Side-chain changes in an antibody Fv designed against a HEPN domain protein

The target was a HEPN domain-containing protein from Hymenobacter. Its site was a largely helical surface that combined acidic, basic and amide side chains with exposed tyrosines.

Target sequence: MLKADHIRYWKETAESDWLAAHDLFRANRHLQCLFFAHLTIEKLSKAHWVQDNVDDHPPRTHNIIRLWTATQLVASADHENTAADLNRFQLEGRYPDYQQVVSQQATEQYTRSLLQEAESLRLWLLSKLP

Starting antibody Fv: VH: QVQLQESGPGLVKPSETLSLTCTVSGFFHDDALYHWVRQAPGKGLEWLGVINEYGKPKYNTPFTSRLTISVDTSKNQFSLKLSSVTAADTAVYYCAREGLLFDIHWGQGTLVTVSS VL: EIVLTQSPDFQSVTPKEKVTITCRASQSRLHREHWYQQKPDQSPKLLIKHAIELESGIPSRFSGSGSGTDFTLTINSLEAEDAATYYCQQALVSGATFGQGTKLEIK

In silico complex, binder last:
Amino acid sequence: MLKADHIRYWKETAESDWLAAHDLFRANRHLQCLFFAHLTIEKLSKAHWVQDNVDDHPPRTHNIIRLWTATQLVASADHENTAADLNRFQLEGRYPDYQQVVSQQATEQYTRSLLQEAESLRLWLLSKLP
Amino acid sequence: QVQLQESGPGLVKPSETLSLTCTVSGFFHDDALYHWVRQAPGKGLEWLGVINEYGKPKYNTPFTSRLTISVDTSKNQFSLKLSSVTAADTAVYYCAREGLLFDIHWGQGTLVTVSS
Amino acid sequence: EIVLTQSPDFQSVTPKEKVTITCRASQSRLHREHWYQQKPDQSPKLLIKHAIELESGIPSRFSGSGSGTDFTLTINSLEAEDAATYYCQQALVSGATFGQGTKLEIK
């Protein structure tokens, strides 16, 4: 596979996750909506990692801010805060008490606001990929 | 259990640099944030700055020209340097470690007096 | 720049009464709002995190609430040991700030 094929893979799967996030929001599944919003930004960040590194296989981390440390991205404070908020909704391997806390935080109002911020961050990340 | 201990000189002369170190037991890689906070006698809490585990600091605006925060992961330490101190910098200085879901632990605090 | 404004600055209260302390943030991020108690010569003690979540080991008479930019700490039956200074905090990745504090005294 060429480097461009890897970047396209991450972009395409991120788009699929973004559509899923919106479907889940319409279904009032706010925790799951934000889980897929996080996956969207994580995958776009992995596309940037592939773009900015010799290796085509990004780290397995789910931490958006950690991924950015090895890229050419210079995020605004607003984008950094959005990424930190999204990182909280990475649910894989989290203990049950963690999921209960973040589920209580994922109200409709909070979810709508964070989803709008994630769209801004998503568009910014896309604008810097081929 | 995470424990934090501040160390450094308790007396600093005006115009010199205040230097403190926080030693963290159980220092590990979990996206923790490492804070410095101070409290002047009889006053409120004042956040000075933070550093992440990757060594990237953020500073409270009034301190951006005088404050340096650094981390040494090999020693489980992070440090504060505040240059050009005056009597107004006399305070109890606290370090704190913020883990996931705001699992925060504070040091005991150390008084630093700025005096001739 | 985020500013947290607490109200009141000081309150003298009778034991067993309900006490309400408010914090107004210039910008809201509800899941980044926290409440502390501090007694003389002690480190700050976390009471409420994420605006509403009671920290382990804190008495159930303490509770937190928040809507938009306004956050509230409530003590539902004040005990003598609750005489202290209380601080709200907003702790973002980009920076943190504390309210100016509210001192509670017992009549």
């Amino acid at each position: 596979m060429l480097k461009a094929d890897h970047i396209r893979y991450w972009k395409e799967t991120a788009e699929s996750d973004w559509l899923a996030a919106h479907d889940l929001f319409r279904a009032n599944r706010h925790l799951q909506c934000l889980f897929f919003a996080h996956l969207t930004i994580e995958k776009l960040s992995k596309a940037h990692w592939v773009q900015d590194n010799v290796d085509d296989h990004p780290p397995r981390t789910h931490n958006i801010i950690r991924l950015w440390t090895a890229t050419q991205l210079v995020a605004s404070a607003d984008h950094e805060n959005t990424a930190a908020d999204l990182n909280r909704f990475q649910l894989e391997g989290r203990y049950p008490d963690y999921q209960q806390v973040v589920s209580q935080q994922a109200t409709e109002q909070y979810t709508r606001s964070l989803l709008q911020e994630a769209e801004s961050l998503r568009l910014w990340l896309l604008s810097k990929l081929p | 259990q995470v424990q934090l201990q501040e160390s450094g000189p308790g007396l600093v002369k005006p115009s010199e640099t205040l230097s403190l170190t926080c030693t963290v037991s159980g220092f590990f890689h979990d996206d923790a944030l490492y804070h410095w906070v101070r409290q002047a006698p009889g006053k409120g809490l004042e956040w000075l700055g933070v550093i992440n585990e990757y060594g990237k600091p953020k500073y409270n605006t009034p301190f951006t020209s005088r404050l340096t925060i650094s981390v040494d992961t090999s020693k489980n330490q992070f440090s504060l340097k505040l240059s050009s101190v005056t009597a107004a910098d006399t305070a109890v200085y606290y370090c704190a470690r913020e883990g996931l879901l705001f699992d925060i632990h504070w040091g005991q605090g150390t008084l630093v007096t700025v005096s001739s | 720049e985020i500013v947290l404004t607490q109200s009141p600055d000081f309150q003298s209260v009778t034991p067993k009464e309900k006490v309400t302390i408010t914090c107004r943030a210039s910008q809201s991020r509800l899941h980044r709002e926290h409440w502390y108690q501090q007694k003389p010569d002690q480190s700050p003690k976390l009471l409420i995190k994420h605006a509403i979540e009671l920290e382990s080991g804190i008495p159930s008479r303490f509770s937190g609430s928040g809507s938009g930019t306004d956050f509230t700490l409530t003590i539902n039956s004040l005990e003598a040991e609750d005489a202290a200074t209380y601080y709200c905090q907003q702790a973002l990745v980009s920076g943190a700030t504390f309210g100016q504090g509210t001192k509670l005294e017992i009549k």

Binder residues are marked HC (heavy chain) or LC (light chain) and numbered sequentially along each chain; unmarked residues belong to the target. All structures and effects described here were computed, not measured.

In the starting model, LC Arg29, LC Leu92, LC Val93 and LC Ser94 surrounded the target's Asn81, while basic binder residues paired with Glu80, Asp85 and Glu117. Each variant was made from, and compared with, the best design so far, called the parent sequence.

In silico, the affinity of the LC Ser94Val variant declined sharply. The serine had hydrogen-bonded to Asn81 through both backbone and side chain. Valine has no hydroxyl, a plausible reason why the variant could not be placed reliably on the target.

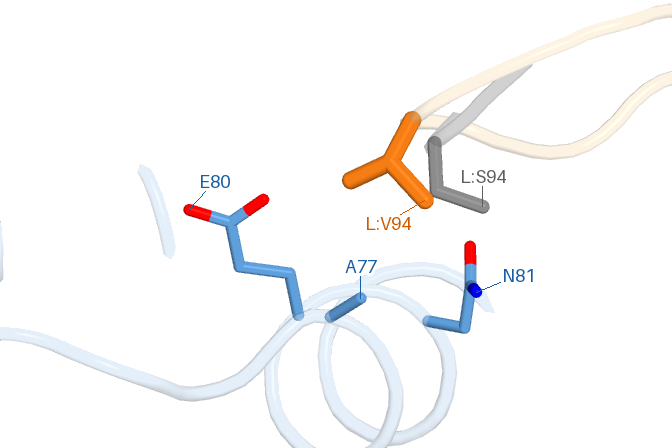
LC Ser94Val near Ala77, Glu80 and Asn81, with the old side chain gray, the new one orange and target residues blue. Throughout, dashed lines are the polar contacts of just the one model drawn; some don't hold up in repeat predictions, and the text doesn't count them.

LC Arg29Lys and LC His31Val were examined together, and predicted binding was greatly diminished. The arginine had formed salt bridges with Asp85 and Glu117, while the histidine had lain against Arg88, Gln105 and Tyr110 and hydrogen-bonded to the Gln105 backbone. No dependable complex emerged, and either shorter side chain might have failed to reach its partners.

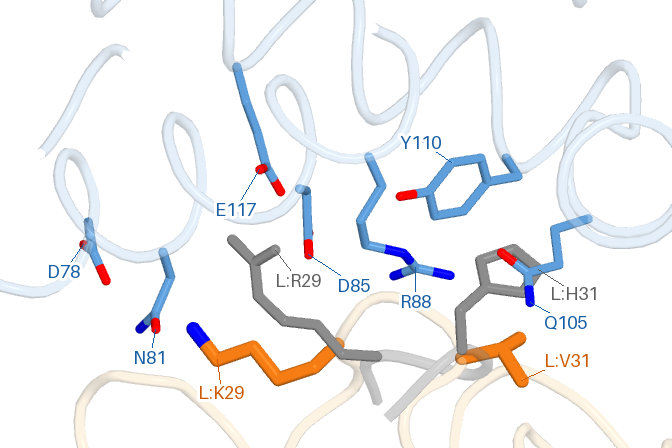
LC Arg29Lys and LC His31Val laid onto the earlier design's pose, near Asp85, Arg88, Gln105, Tyr110 and Glu117.

After LC Leu92Ile, the binder was expected to hold the target far more loosely. Leucine had rested against Asn81, whereas its isomer left the binding mode uncertain. Branching closer to the backbone may have strained this part of CDR-L3.

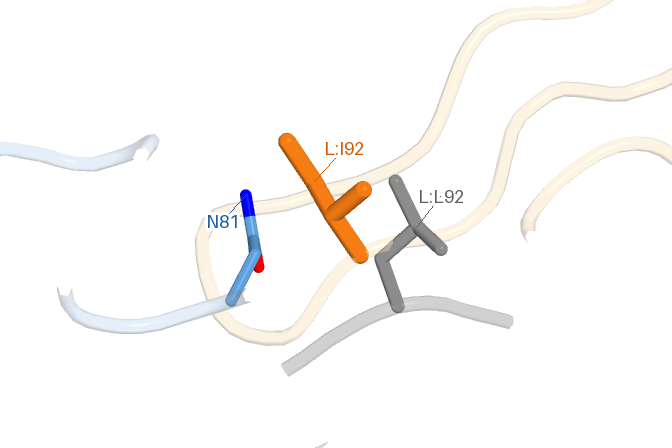
LC Leu92Ile beside Asn81.

The pair LC Glu55Asp and LC Ala91Gly seemed to hurt modelled binding badly. Neither original residue had touched the target consistently, and the variant had no well-defined complex, so the contacts did not explain the loss.

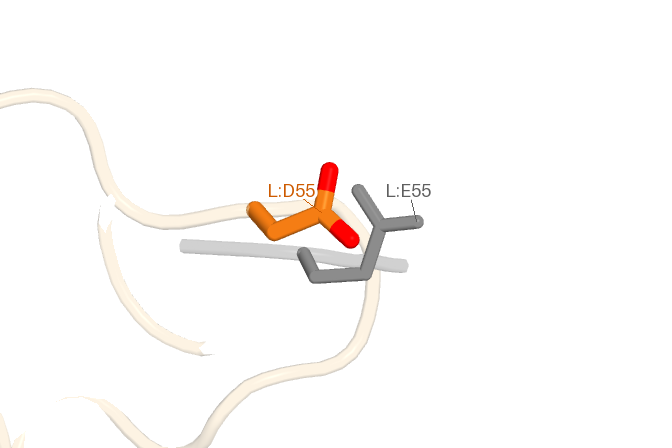
LC Glu55Asp, with no target residue close enough to be drawn.

The LC Ser94Leu variant was dropped, with much worse predicted binding and no reliable placement. Like valine, leucine removed the hydroxyl that had bonded to Asn81, suggesting that hydrophobic bulk was a poor substitute for a small polar group.

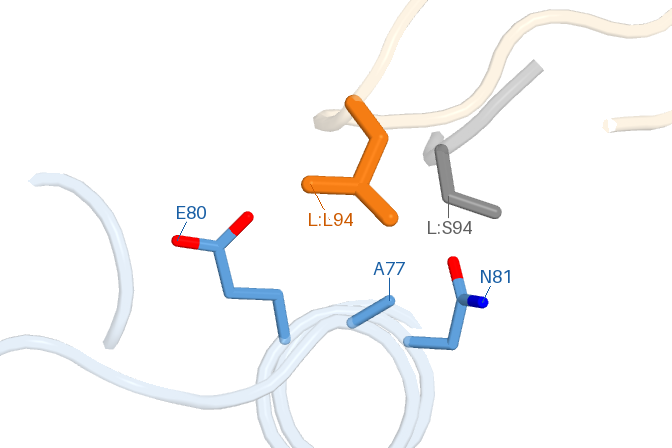
LC Ser94Leu near Ala77, Glu80 and Asn81.

The computed affinity of the LC Val93Tyr variant improved. Tyrosine kept valine's backbone hydrogen bond to Asn81 and its contact with Ala84, and also reached Ile65 and Glu80. Elsewhere, LC Glu53 gained a hydrogen bond to Gln105. The ring probably helped by covering surface beyond valine's reach, and this variant became the parent sequence.

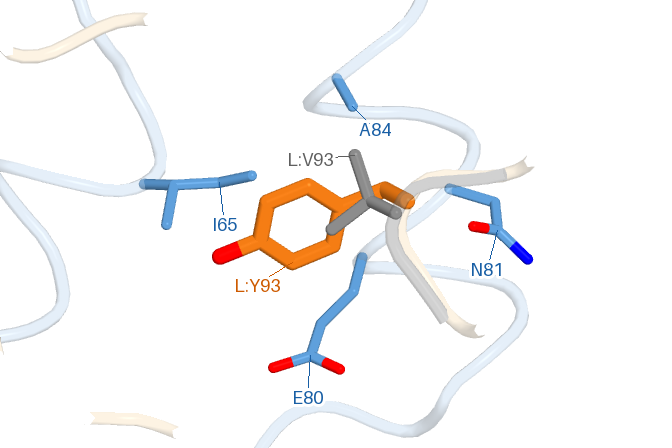
LC Val93Tyr among Ile65, Glu80, Asn81 and Ala84.

When HC Asp31Leu and LC His50Gln were examined, modelled binding was greatly diminished. The original residues had hydrogen-bonded to Asn63 and Gln105, respectively. Leucine's side chain cannot form such a bond, although glutamine's can; without a trustworthy structure, neither change could be singled out.

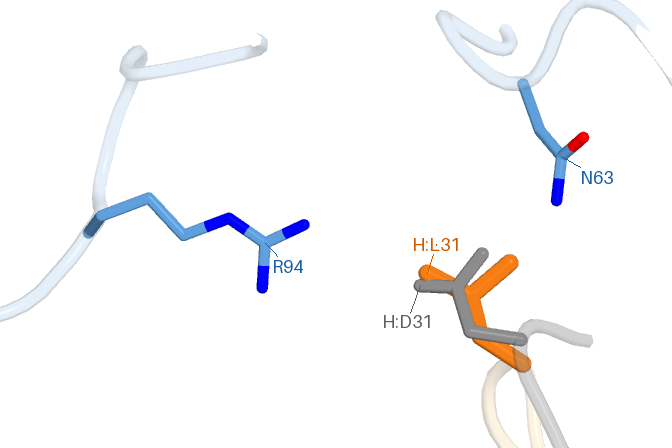
HC Asp31Leu near Asn63 and Arg94.

After HC Leu101Arg and LC Arg29Ser, the binder was predicted to hold on more loosely. The leucine had lain against Tyr98 and Val101; arginine kept only the Tyr98 contact and brought positive charge close to Arg94. The serine lost the salt bridges to Asp85 and Glu117. Either effect could have outweighed the new packing by LC Arg32 and LC His50.

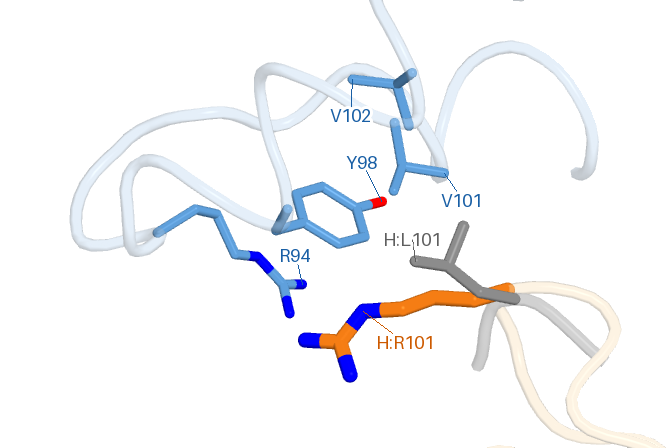
HC Leu101Arg near Arg94, Tyr98, Val101 and Val102.

Combining LC Leu92Val with LC Tyr93Thr appeared to harm computed binding severely, and no convincing complex resulted. Threonine removed the ring that had covered Ile65 and Glu80, while valine repeated isoleucine's early branching beside Asn81. Both may have contributed.

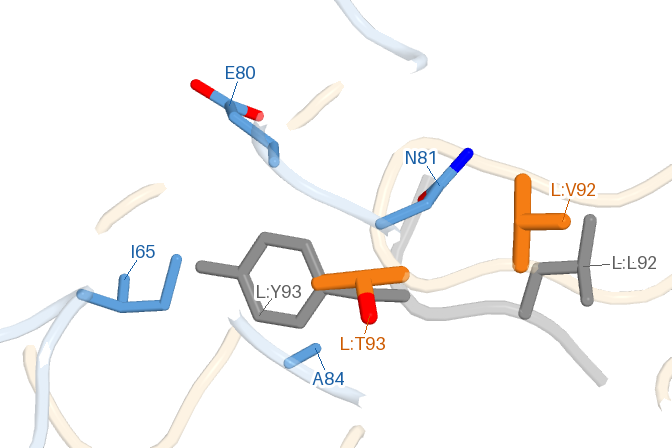
LC Leu92Val and LC Tyr93Thr near Ile65, Glu80, Asn81 and Ala84.

The variant with LC Arg29Ser alone was set aside for weaker predicted binding. Arginine had packed against Asn81, hydrogen-bonded to its backbone and bridged Asp85 and Glu117. Serine made no lasting contact, although LC His50 gained packing against Gln105. The acidic patch of Asp85 and Glu117 apparently needed a long, positively charged partner.

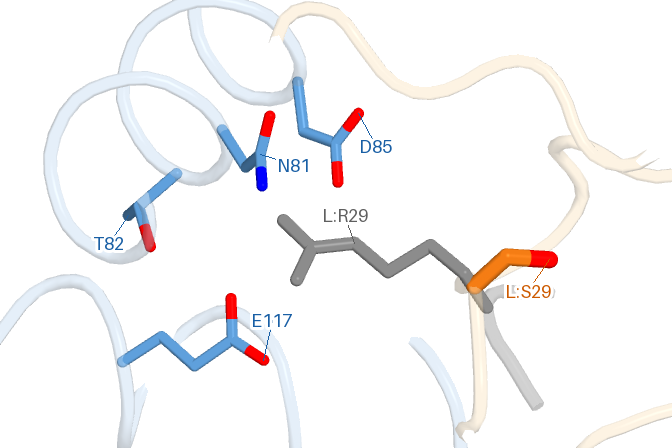
LC Arg29Ser near Asn81, Thr82, Asp85 and Glu117.

The variant carrying HC Asp30Gln and LC Arg29Glu declined in affinity in silico. The glutamine only grazed Arg66, where aspartate had made no regular contact. The glutamate kept none of arginine's interactions, as might be expected of an acid facing Asp85 and Glu117.

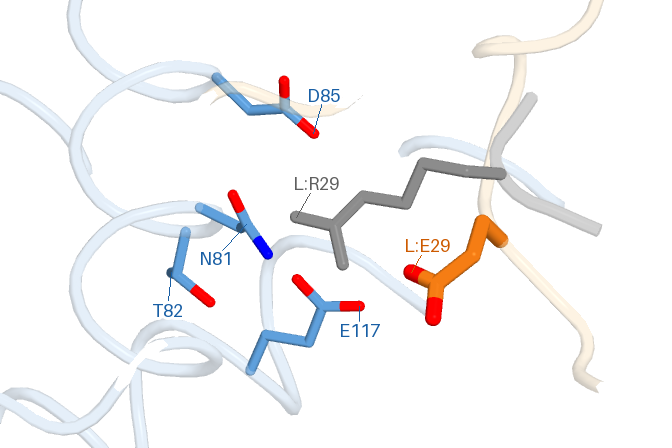
LC Arg29Glu near Asn81, Thr82, Asp85 and Glu117.

LC Leu30Tyr was examined next, and it greatly diminished predicted binding. Leucine had sat against Tyr110, but with tyrosine the binder found no clear position. The larger, rigid ring may not have fitted there.

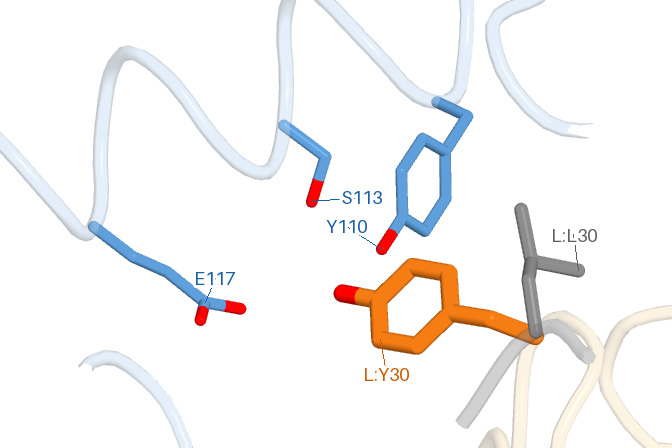
LC Leu30Tyr laid onto the earlier design's pose, near Tyr110, Ser113 and Glu117.

After LC Arg32Phe and LC Ser94Arg, the modelled hold on the target was looser. Phenylalanine removed a positive charge near Arg88 but reduced the Asp85 salt bridge to simple packing. The new arginine exchanged serine's hydrogen bonds to Asn81 for a salt bridge to Glu80, while HC Lys58 lost its own bridge to that residue. The new ion pair thus seemed merely to replace an existing one.

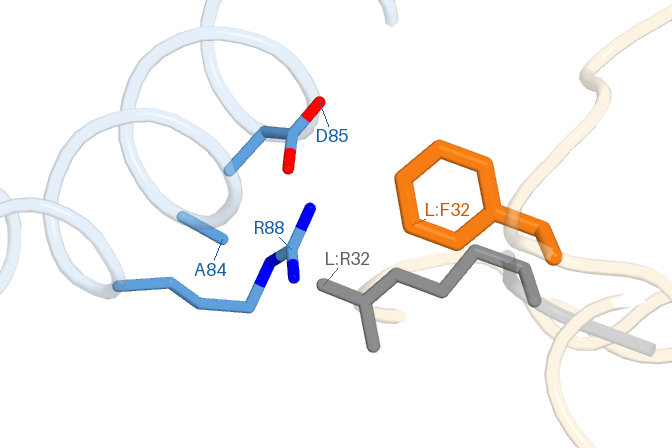
LC Arg32Phe near Ala84, Asp85 and Arg88.

HC Asp30Gly together with HC Tyr54Glu seemed to hurt predicted binding badly. Glutamate formed a salt bridge with Arg66, against which tyrosine had packed, and neither residue at HC position 30 engaged the target steadily. The ion pair may have been poor compensation for the ring, or glycine may have loosened its loop.

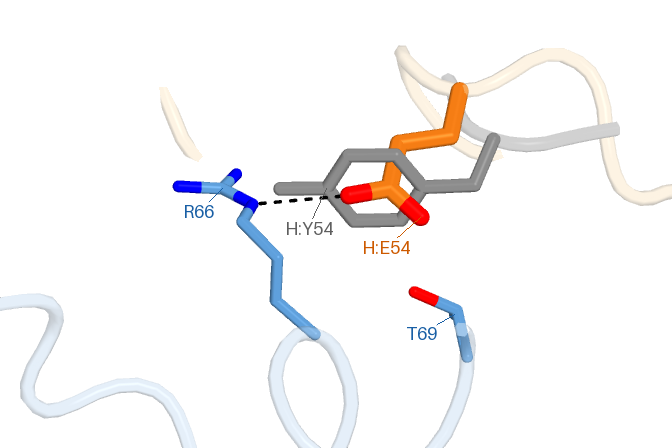
HC Tyr54Glu near Arg66 and Thr69.

The variant with LC Arg29Gly and LC Leu92Glu was dropped, its computed binding being worse. Glutamate preserved leucine's packing against Asn81 and added a hydrogen bond, but glycine gave up all of arginine's contacts. The latter was the likelier cause, given the other replacements of LC Arg29.

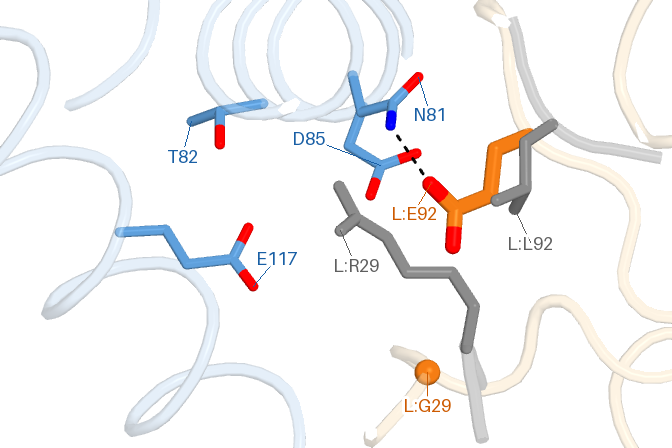
LC Arg29Gly and LC Leu92Glu near Asn81, Thr82, Asp85 and Glu117.

Predicted affinity with HC Asn52Tyr and HC Lys58Arg improved over the parent sequence. Arginine kept lysine's salt bridge to Glu80, and HC position 52 had no persistent target contact before or after. The contacts therefore left the gain unexplained. Both changes were carried forward.

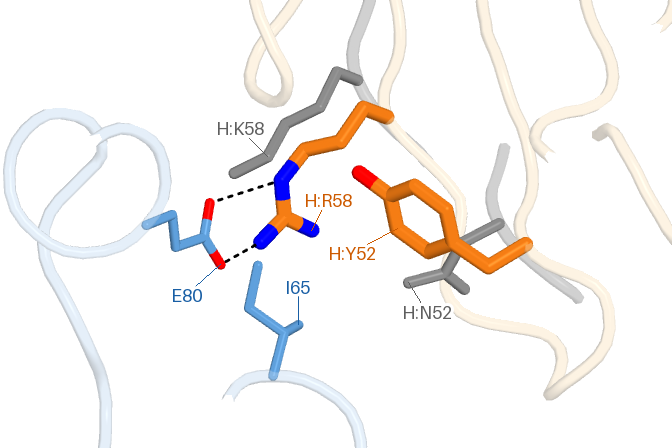
HC Asn52Tyr and HC Lys58Arg, shown with Ile65 and Glu80.

LC His31Phe and LC Ala96Tyr were examined together, and modelled binding was enhanced. Phenylalanine stayed against Gln105 and Tyr110 but lacked histidine's hydrogen bonds to Arg88 and Gln105. The new tyrosine, like alanine, made no steady target contact. Meanwhile, LC Tyr93 gained packing against Asn81 and LC Arg32 lost packing against Arg88. A more hydrophobic ring or an adjustment of CDR-L3 could have been responsible, and both changes were kept.

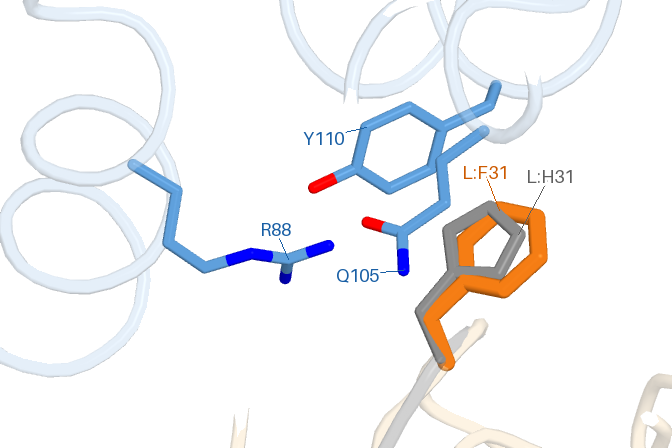
LC His31Phe near Arg88, Gln105 and Tyr110.

That variant was the best overall, with far better predicted binding than the starting design. It carried HC Asn52Tyr, HC Lys58Arg, LC His31Phe, LC Val93Tyr and LC Ala96Tyr.

Final sequence: VH: QVQLQESGPGLVKPSETLSLTCTVSGFFHDDALYHWVRQAPGKGLEWLGVIYEYGKPRYNTPFTSRLTISVDTSKNQFSLKLSSVTAADTAVYYCAREGLLFDIHWGQGTLVTVSS VL: EIVLTQSPDFQSVTPKEKVTITCRASQSRLFREHWYQQKPDQSPKLLIKHAIELESGIPSRFSGSGSGTDFTLTINSLEAEDAATYYCQQALYSGYTFGQGTKLEIK

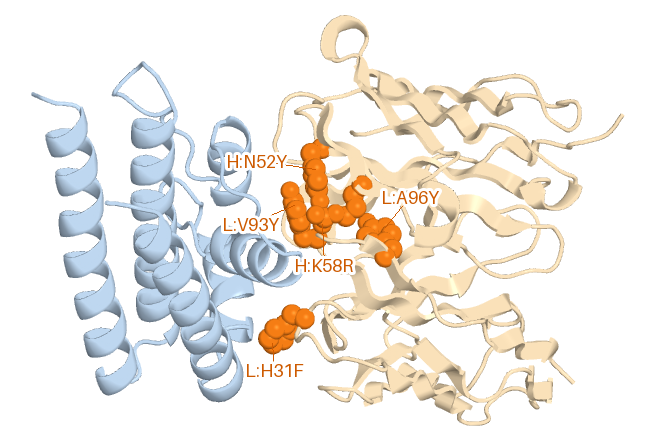
The whole final complex, with the target pale blue, the binder pale orange and side chains that differ from the start as orange spheres.

The predictions favored a binder that enclosed Asn81 and met the surrounding acids with positive charge: LC Arg29 for Asp85 and Glu117, LC Arg32 for Asp85, and HC Arg58 for Glu80. In CDR-L3, they favored leucine at LC 92, a large aromatic ring at LC 93 and a small hydroxyl side chain at LC 94. Nonpolar packing extended the interface, with LC Leu30 and LC Phe31 against Tyr110, HC Leu100 and HC Leu101 against Tyr98, and HC Tyr54 against Arg66. HC Asp31 and LC His50 supplied hydrogen bonds to Asn63 and Gln105.

In these predictions, the clearest things to avoid were loss of LC Arg29, β-branching at LC 92, aliphatic residues at LC 94 and tyrosine at LC 30. Variants that gained a salt bridge while giving up existing packing or hydrogen bonds were also disfavored, although each carried a second change.